The target was a DUF503 domain-containing protein from Eubacteriales, possibly a single domain of the full protein, and the binder was a nanobody (VHH). All structures and outcomes described here were computed by a model, and none was measured in an experiment.

Target sequence: MTTLSARLTFYIPYSVSLKDKRQVCRSLVEKTRNRFNVSIAEVDTQDAHKTLTLGIAVVSGDTAHAQRSLNQIIRFMEEHAEAELIDIEEGA

Starting nanobody: QVQLQESGGGLVQAGGSLRLSCAASGSTSSINFYGWYRQAPGKQREFVAISFGGFTKYAGSVKGRFTISRDNAKNTVYLQMNSLEPEDTAVYYCNVGQVGEEYWGQGTQVTVSA

The predicted pose of the binder on its target:
Amino acid sequence: MTTLSARLTFYIPYSVSLKDKRQVCRSLVEKTRNRFNVSIAEVDTQDAHKTLTLGIAVVSGDTAHAQRSLNQIIRFMEEHAEAELIDIEEGA
Amino acid sequence: QVQLQESGGGLVQAGGSLRLSCAASGSTSSINFYGWYRQAPGKQREFVAISFGGFTKYAGSVKGRFTISRDNAKNTVYLQMNSLEPEDTAVYYCNVGQVGEEYWGQGTQVTVSA
């Protein structure tokens, strides 16, 4: 059994309030959960209205499969966030 | 440092068009987003349009009428404004930068007469 995780930091240049960030967060989390079996939550920067820090985790019986799943999820999130992915920390 | 120069504002009749320009100079290699905001008299500054990372986003009030574009060779961003309405009257500000480093232009007046 392998559990892999990543910490993704997104920058939202047009956000002027925490309300704006929450809308970006909810949209991205919902899209990602609908597409993948993933554990996902905001794990840092809760008080920063332009910065969204999300933690994701996957589990698999096979490390290669877990890594491919993680990579697919990260790519999907970058493509579907209305925000710029500025940092990825794997194993966070 | 990044310096911004907006141009293209002016007076136009309702239904008309204007094209705003914002030329960036200086340390422009660090610019990841280009955007436009506006502020009407007595109102808060509001978002108009932004281009970053393959995304383009517009305020709902301008969607379908305004188009943001870039000329990377000139480090210039444009706002094509069509079907202008009196409610579009404002000072338009160019906003560019990256995480932690945002720059603003001086603003250019757009006035739309009925």

Residues are numbered sequentially along each chain, not by an antibody scheme. The starting design covered the target's loop residues Pro13 and Tyr14 with its own Phe33 (CDR1), Phe47 (framework), and Ile50, Phe52 and Lys57 (CDR2). CDR2 also reached a second target loop, Ala81 to Ala83, while CDR3 met the target's strand residues Tyr11 and Ile86. Each variant was made from the best design so far, called the incumbent, and compared with it.

## Phe33 to Asp

In CDR1, Phe33 rested against the target's Tyr11 and Pro13. Mutating it to Asp was expected to reduce affinity, and the starting design stayed. The variant could not be placed on the target with confidence. A short, charged side chain was probably a poor substitute for a ring lying against other rings.

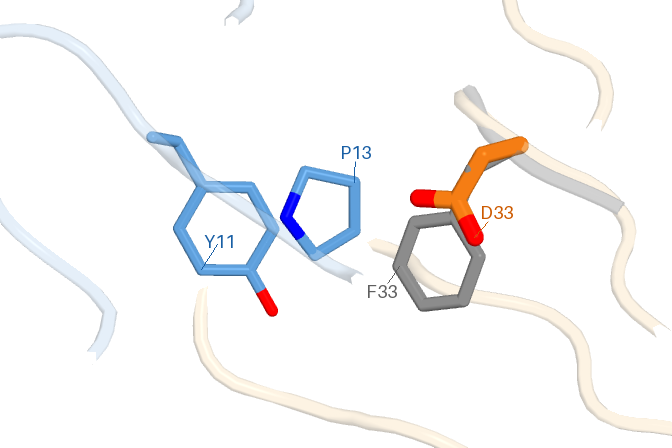
Phe33 to Asp laid onto the earlier pose near target Tyr11 and Pro13, with the old side chain gray, the new one orange and target residues blue. Each close-up shows one of several predicted models, with close polar atoms joined by dashes; only those that persist from model to model count as bonds in the text.

## Phe55 to Tyr

Phe55 in CDR2, which lay against the target's Ala81 and Glu82, became Tyr. The predicted affinity fell, and the mutation was dropped. No reliable pose emerged. Tyr adds only a hydroxyl, which may have been hard to accommodate here, though there were no contacts to confirm it.

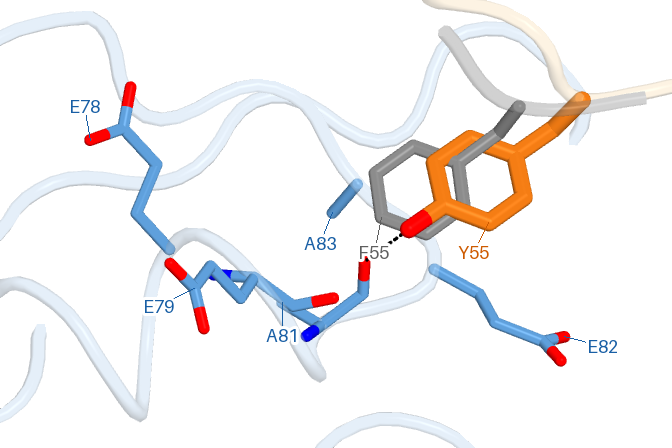
Phe55 to Tyr, shown with target Glu78, Glu79, Ala81, Glu82 and Ala83.

## Phe52 to Leu

Phe52 of CDR2 spanned both target loops, touching Pro13, Tyr14, Glu82 and Ala83. Its mutation to Leu was expected to enhance affinity, and this variant became the incumbent.

Leu52 touched only Pro13 and Ala83. The binder's Phe55 traded target Ala81 for Tyr14, Phe33 left Tyr11, and Glu102 lost a salt bridge to target Lys50. These losses do not explain the gain, but a smaller hydrophobic side chain may have let the surfaces settle together more comfortably.

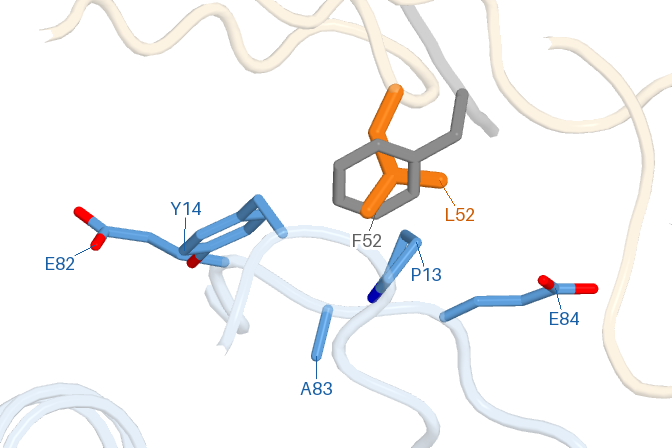
Phe52 to Leu, shown with target Pro13, Tyr14, Glu82, Ala83 and Glu84.

## Phe33 to Leu

The binder's Phe33, now touching just target Pro13, was changed to Leu. A large drop in affinity was predicted, so Phe stayed. As with Asp, the binding position became uncertain. Hydrophobicity alone seemed insufficient, suggesting that the target's proline favored a flat aromatic face.

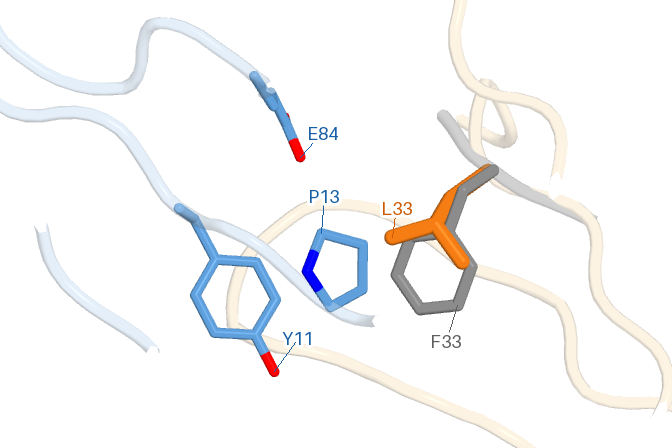
Phe33 to Leu laid onto the earlier pose, with target Tyr11, Pro13 and Glu84.

## Asn32 to Lys and Val99 to His

Asn32 in CDR1 lay against target Glu84 and hydrogen-bonded to it, while Val99 in CDR3 touched target Tyr11 and Ile86. They became Lys and His, respectively. Together the mutations were expected to enhance affinity, and both were carried forward.

Lys32 stayed against Glu84 without the hydrogen bond. His99 gave up the contacts of Val, but it and the binder's Gly100 formed backbone hydrogen bonds with Glu84, and Glu102 settled against Tyr11. Anchoring CDR3 to this strand may have helped, as may a positive charge near the glutamate, but neither mutation was tested alone.

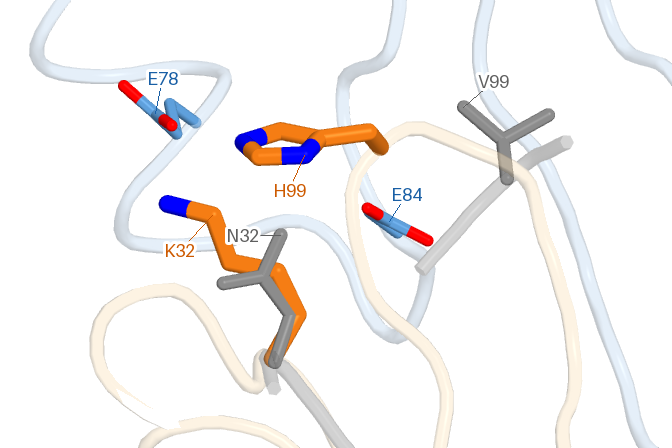
Val99 to His and Asn32 to Lys near target Glu78 and Glu84, with the old binder laid onto the new pose.

## Lys32 to Arg, Ile50 to Ser and Glu102 to Asp

This variant put Arg in place of Lys32, which touched target Glu84, and Ser in place of Ile50, which covered Pro13 and Tyr14. It also shortened Glu102, the hydrogen-bond partner of target Tyr11, to Asp. The combination was expected to reduce affinity sharply and was discarded.

The model found no dependable arrangement for the complex. Ser may have left a hydrophobic patch uncovered, or Asp may have fallen short of Tyr11, but the effects could not be separated.

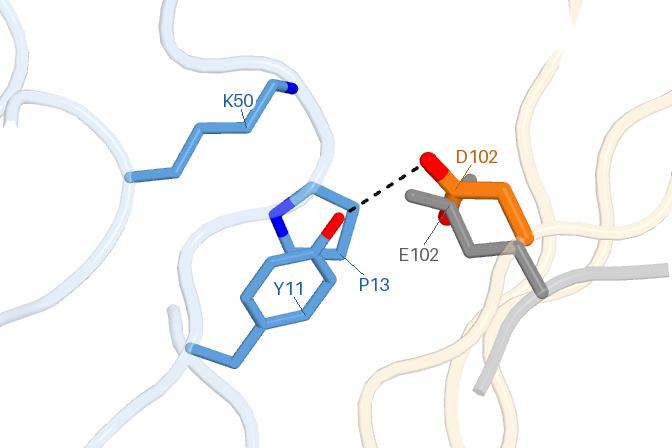
Glu102 to Asp, shown with the target's Tyr11, Pro13 and Lys50.

## Phe33 to Trp, Lys57 to Ile and Gln98 to Lys

Phe33, on target Pro13, became Trp. Lys57, which touched target Tyr14 and formed a salt bridge with Glu82, became Ile, and Gln98 in CDR3, which only grazed Glu84, became Lys. Predicted affinity rose, making this the new incumbent.

Trp33 kept Pro13 and also reached Glu84 with a hydrogen bond, as its indole NH allows. Ile57 held on to Tyr14 without the salt bridge, and Lys98 remained peripheral. Trp fitted the apparent preference for an aromatic at position 33, although the credit belonged to the set.

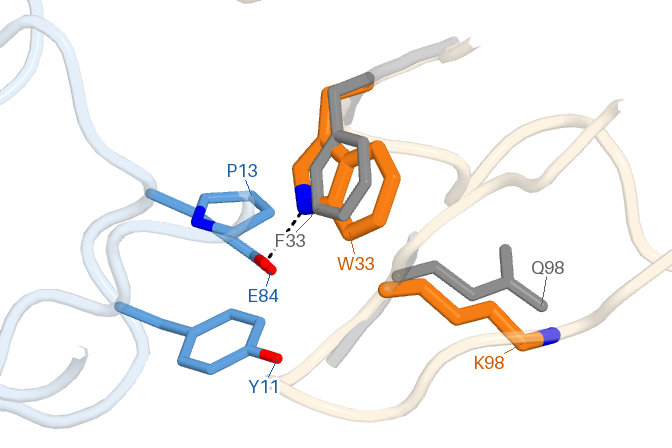
Phe33 to Trp and Gln98 to Lys, shown with target Tyr11, Pro13 and Glu84.

## Phe55 to Ile

By now the binder's Phe55 lay across target His80, Ala81 and Glu82. Replacing it with Ile was expected to reduce affinity greatly, and the incumbent stood. Ile55 merely brushed Glu79 and Ala81. The shorter, branched side chain apparently could not cover the end of the target's helix as the ring had.

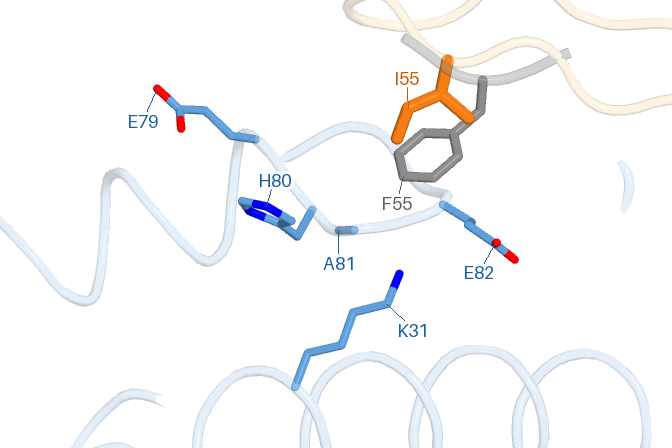
Phe55 to Ile, shown with target Lys31, Glu79, His80, Ala81 and Glu82.

## Gly100 to Lys

Gly100 in CDR3, whose backbone was hydrogen-bonded to target Glu84, was mutated to Lys. The change was expected to enhance affinity and was kept.

Lys100 itself had no lasting contact with the target. Its neighbor His99, however, came to rest on Tyr11 and Ile86, while Glu102 eased off Tyr11 but kept its hydrogen bond. The benefit was probably indirect: replacing a flexible glycine may have reshaped the loop and seated His99 better.

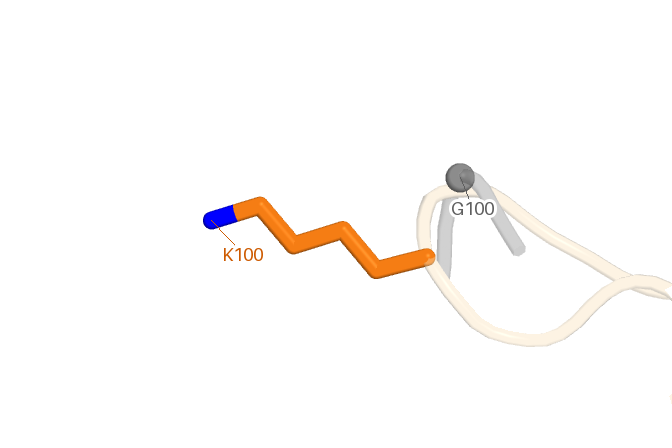
Gly100 to Lys, with the old binder laid onto the new pose and no target residue close enough to be drawn.

## Leu52 to Ile, Phe55 to Ile and Lys98 to Ser

Ile replaced both Leu52, which touched target Pro13 and Ala83, and Phe55, which covered His80 to Glu82. Lys98, at the fringe of Glu84, became Ser. The model predicted weaker binding, and none of these mutations was retained.

Ile52 added contacts with Glu82 and Glu84, Ile55 lost Ala81, and Ser98 stayed marginal. His99 gained a further hydrogen bond to Glu84, but Glu102 lost its bond to Tyr11. The new contacts apparently did not make up for losing that bond and the Phe55 ring.

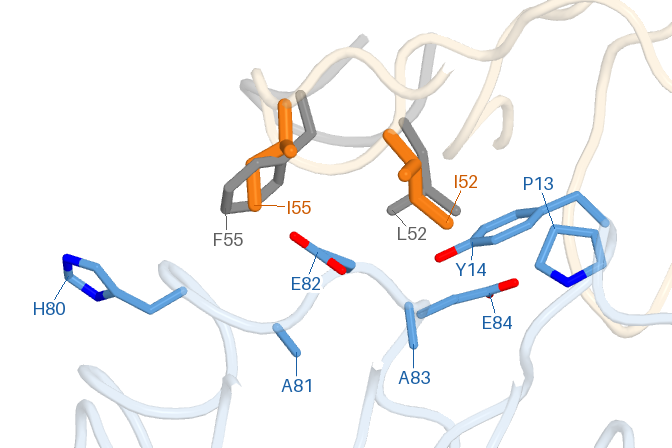
Leu52 to Ile and Phe55 to Ile, shown with target Pro13, Tyr14 and His80 through Glu84.

## Ile50 to Lys and Phe55 to Met

The binder's Ile50, on target Pro13 and Tyr14, became Lys, and Phe55, on His80 to Glu82, became Met. This pair was expected to reduce affinity severely and was set aside. Its docking was too uncertain to interpret. Burying a charge against hydrophobic rings could have been costly, as could another loss of Phe55.

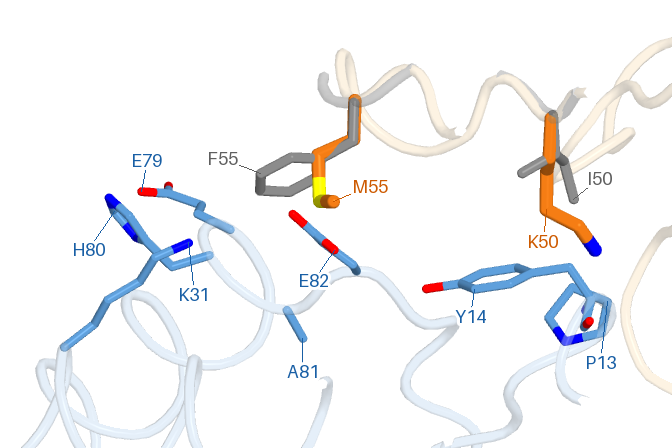
Phe55 to Met and Ile50 to Lys laid onto the earlier pose, with target Pro13, Tyr14, Lys31 and Glu79 through Glu82.

## Lys32 to Arg and Leu52 to Pro

Lys32, beside target Glu84, was changed to Arg, and Leu52, between Pro13 and Ala83, to Pro. Much weaker binding was predicted, leaving the incumbent in place. No trustworthy pose was found. Proline may have distorted CDR2, but Arg32 had also appeared in an earlier variant that could not be placed, so either might have been responsible.

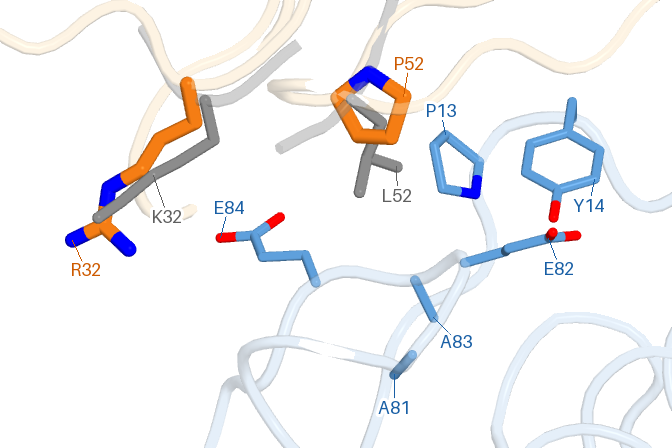
Leu52 to Pro and Lys32 to Arg laid onto the earlier pose, with target Pro13, Tyr14 and Ala81 through Glu84.

## Ile57 to Pro

Ile57 of CDR2, now touching both Tyr14 and Glu82 of the target, became Pro. The mutation was expected to reduce affinity considerably and was not kept.

Pro57 retained only Tyr14. Across the interface, His99 slipped off target Tyr11 as Glu102 moved against it. Proline lacks a backbone NH and restricts the chain, so it may have disturbed the local structure and shifted the whole binder.

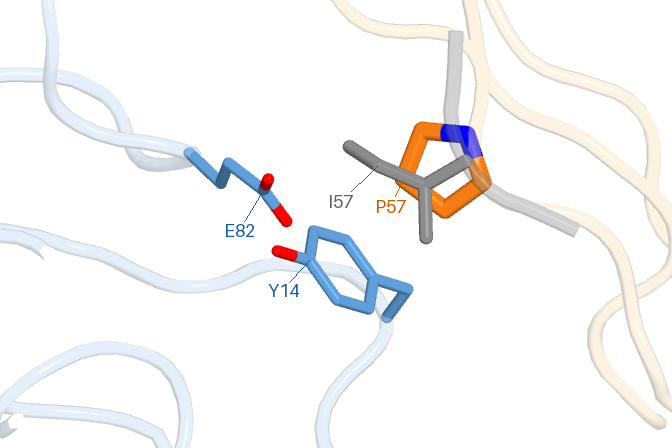
Ile57 to Pro, shown with target Tyr14 and Glu82.

## Glu102 to Ile

In CDR3, Glu102 hydrogen-bonded to target Tyr11. With Ile in its place, predicted affinity fell steeply, so Glu remained. Ile102 lay against Tyr11 but could not hydrogen-bond through its side chain, and His99 lost touch with that tyrosine. A polar partner seemed to suit Tyr11 better here than added hydrophobic bulk.

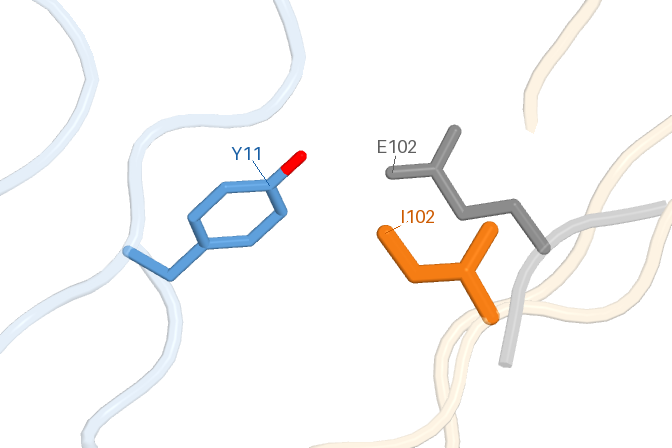
Glu102 to Ile, shown with target Tyr11.

## Phe55 to Lys, Lys98 to Asp and Glu102 to Gly

Phe55, over target His80 to Glu82, became Lys. Lys98, skimming Glu84, became Asp, and Glu102, bonded to Tyr11, became Gly. The variant was expected to reduce affinity, and the incumbent held.

Lys55 touched Ala81 and hydrogen-bonded to the target backbone at Glu79 and Ala81, a natural interaction for a positive group at a helix end. Asp98 hardly met Glu84, His99 gained contact and a further hydrogen bond there, and Gly102 made no stable contact. The new bonds may have partly offset the loss of the ring and of the link to Tyr11.

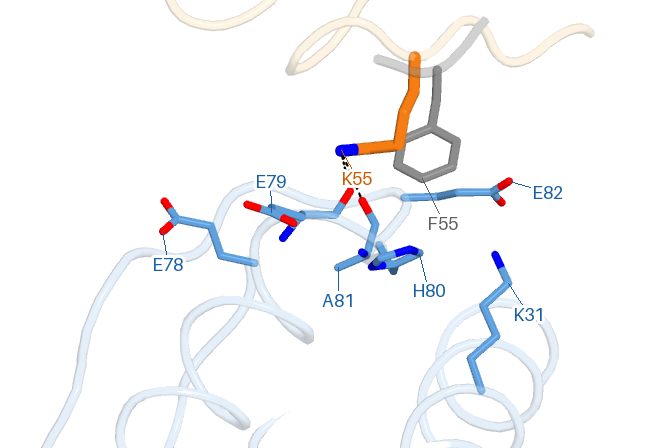
Phe55 to Lys, shown with target Lys31 and Glu78 through Glu82.

## Lys32 to Leu, His99 to Leu and Glu101 to Ala

Leu replaced Lys32, next to target Glu84, and also His99, which touched Tyr11 and Ile86 and made a backbone hydrogen bond with Glu84. Glu101 in CDR3, which had no consistent target contact, became Ala. These mutations were expected to reduce affinity strongly and were rejected.

Leu32 still met Glu84, Leu99 kept only Ile86, and Ala101 stayed clear of the target. Glu102 leaned onto Tyr11, and Trp33 lost its hydrogen bond to Glu84. The loss of polar partners around Glu84 was a likely cause, though no single mutation could be blamed.

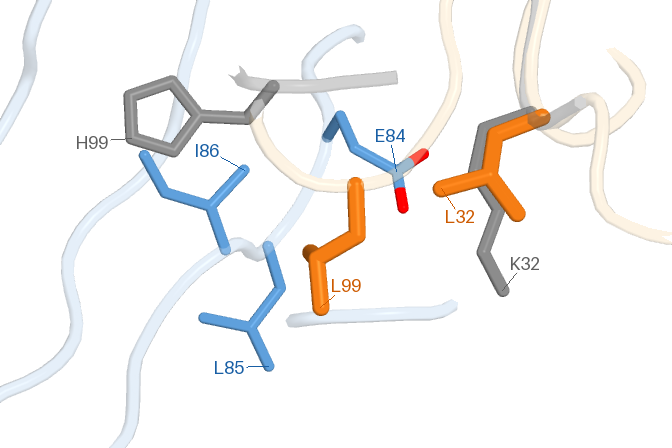
His99 to Leu and Lys32 to Leu near target Glu84, Leu85 and Ile86, with the old binder laid onto the new pose.

## The final design

The best design overall was the incumbent established by Gly100 to Lys. It also carried Asn32 to Lys, Phe33 to Trp, Phe52 to Leu, Lys57 to Ile, Gln98 to Lys and Val99 to His. Its predicted affinity was far higher than that of the starting design, and its interface was modelled with confidence.

Final nanobody: QVQLQESGGGLVQAGGSLRLSCAASGSTSSIKWYGWYRQAPGKQREFVAISLGGFTIYAGSVKGRFTISRDNAKNTVYLQMNSLEPEDTAVYYCNVGKHKEEYWGQGTQVTVSA

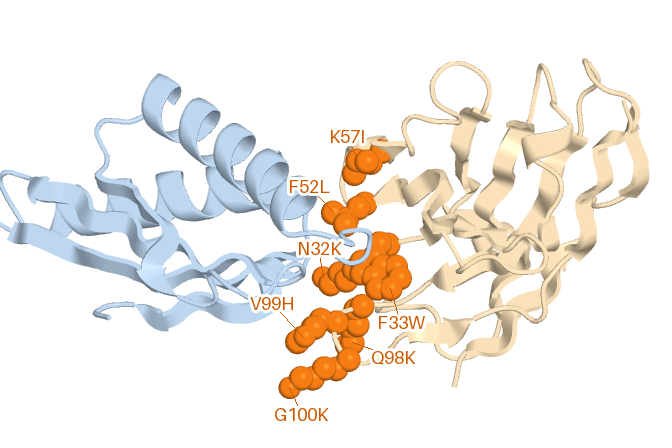
The final complex, with the target pale blue, the binder pale orange and side chains that differ from the start as orange spheres.

## What the target wanted

The predictions favored hydrophobic cover for target Pro13 and Tyr14, supplied by the binder's Trp33, Phe47, Ile50, Leu52 and Ile57, with framework Tyr37 hydrogen-bonding to the Pro13 backbone. Position 33 did best with an aromatic, position 52 preferred Leu to Phe, and Phe55 was never bettered over target His80 to Glu82.

Along the strands, the predictions favored polar partners. The binder's Lys32, Trp33 and His99 surrounded target Glu84, His99 also covered Tyr11 and Ile86, and Glu102 hydrogen-bonded to Tyr11. Lys was preferred to Gly at position 100 even without steady contact.

The changes to avoid, by these predictions, were a non-aromatic residue at 33, replacing Phe55 or Glu102, and proline at 57. Arg32, Pro52, Leu99 and polar residues at 50 also appeared unfavorable, but were seen only alongside other mutations.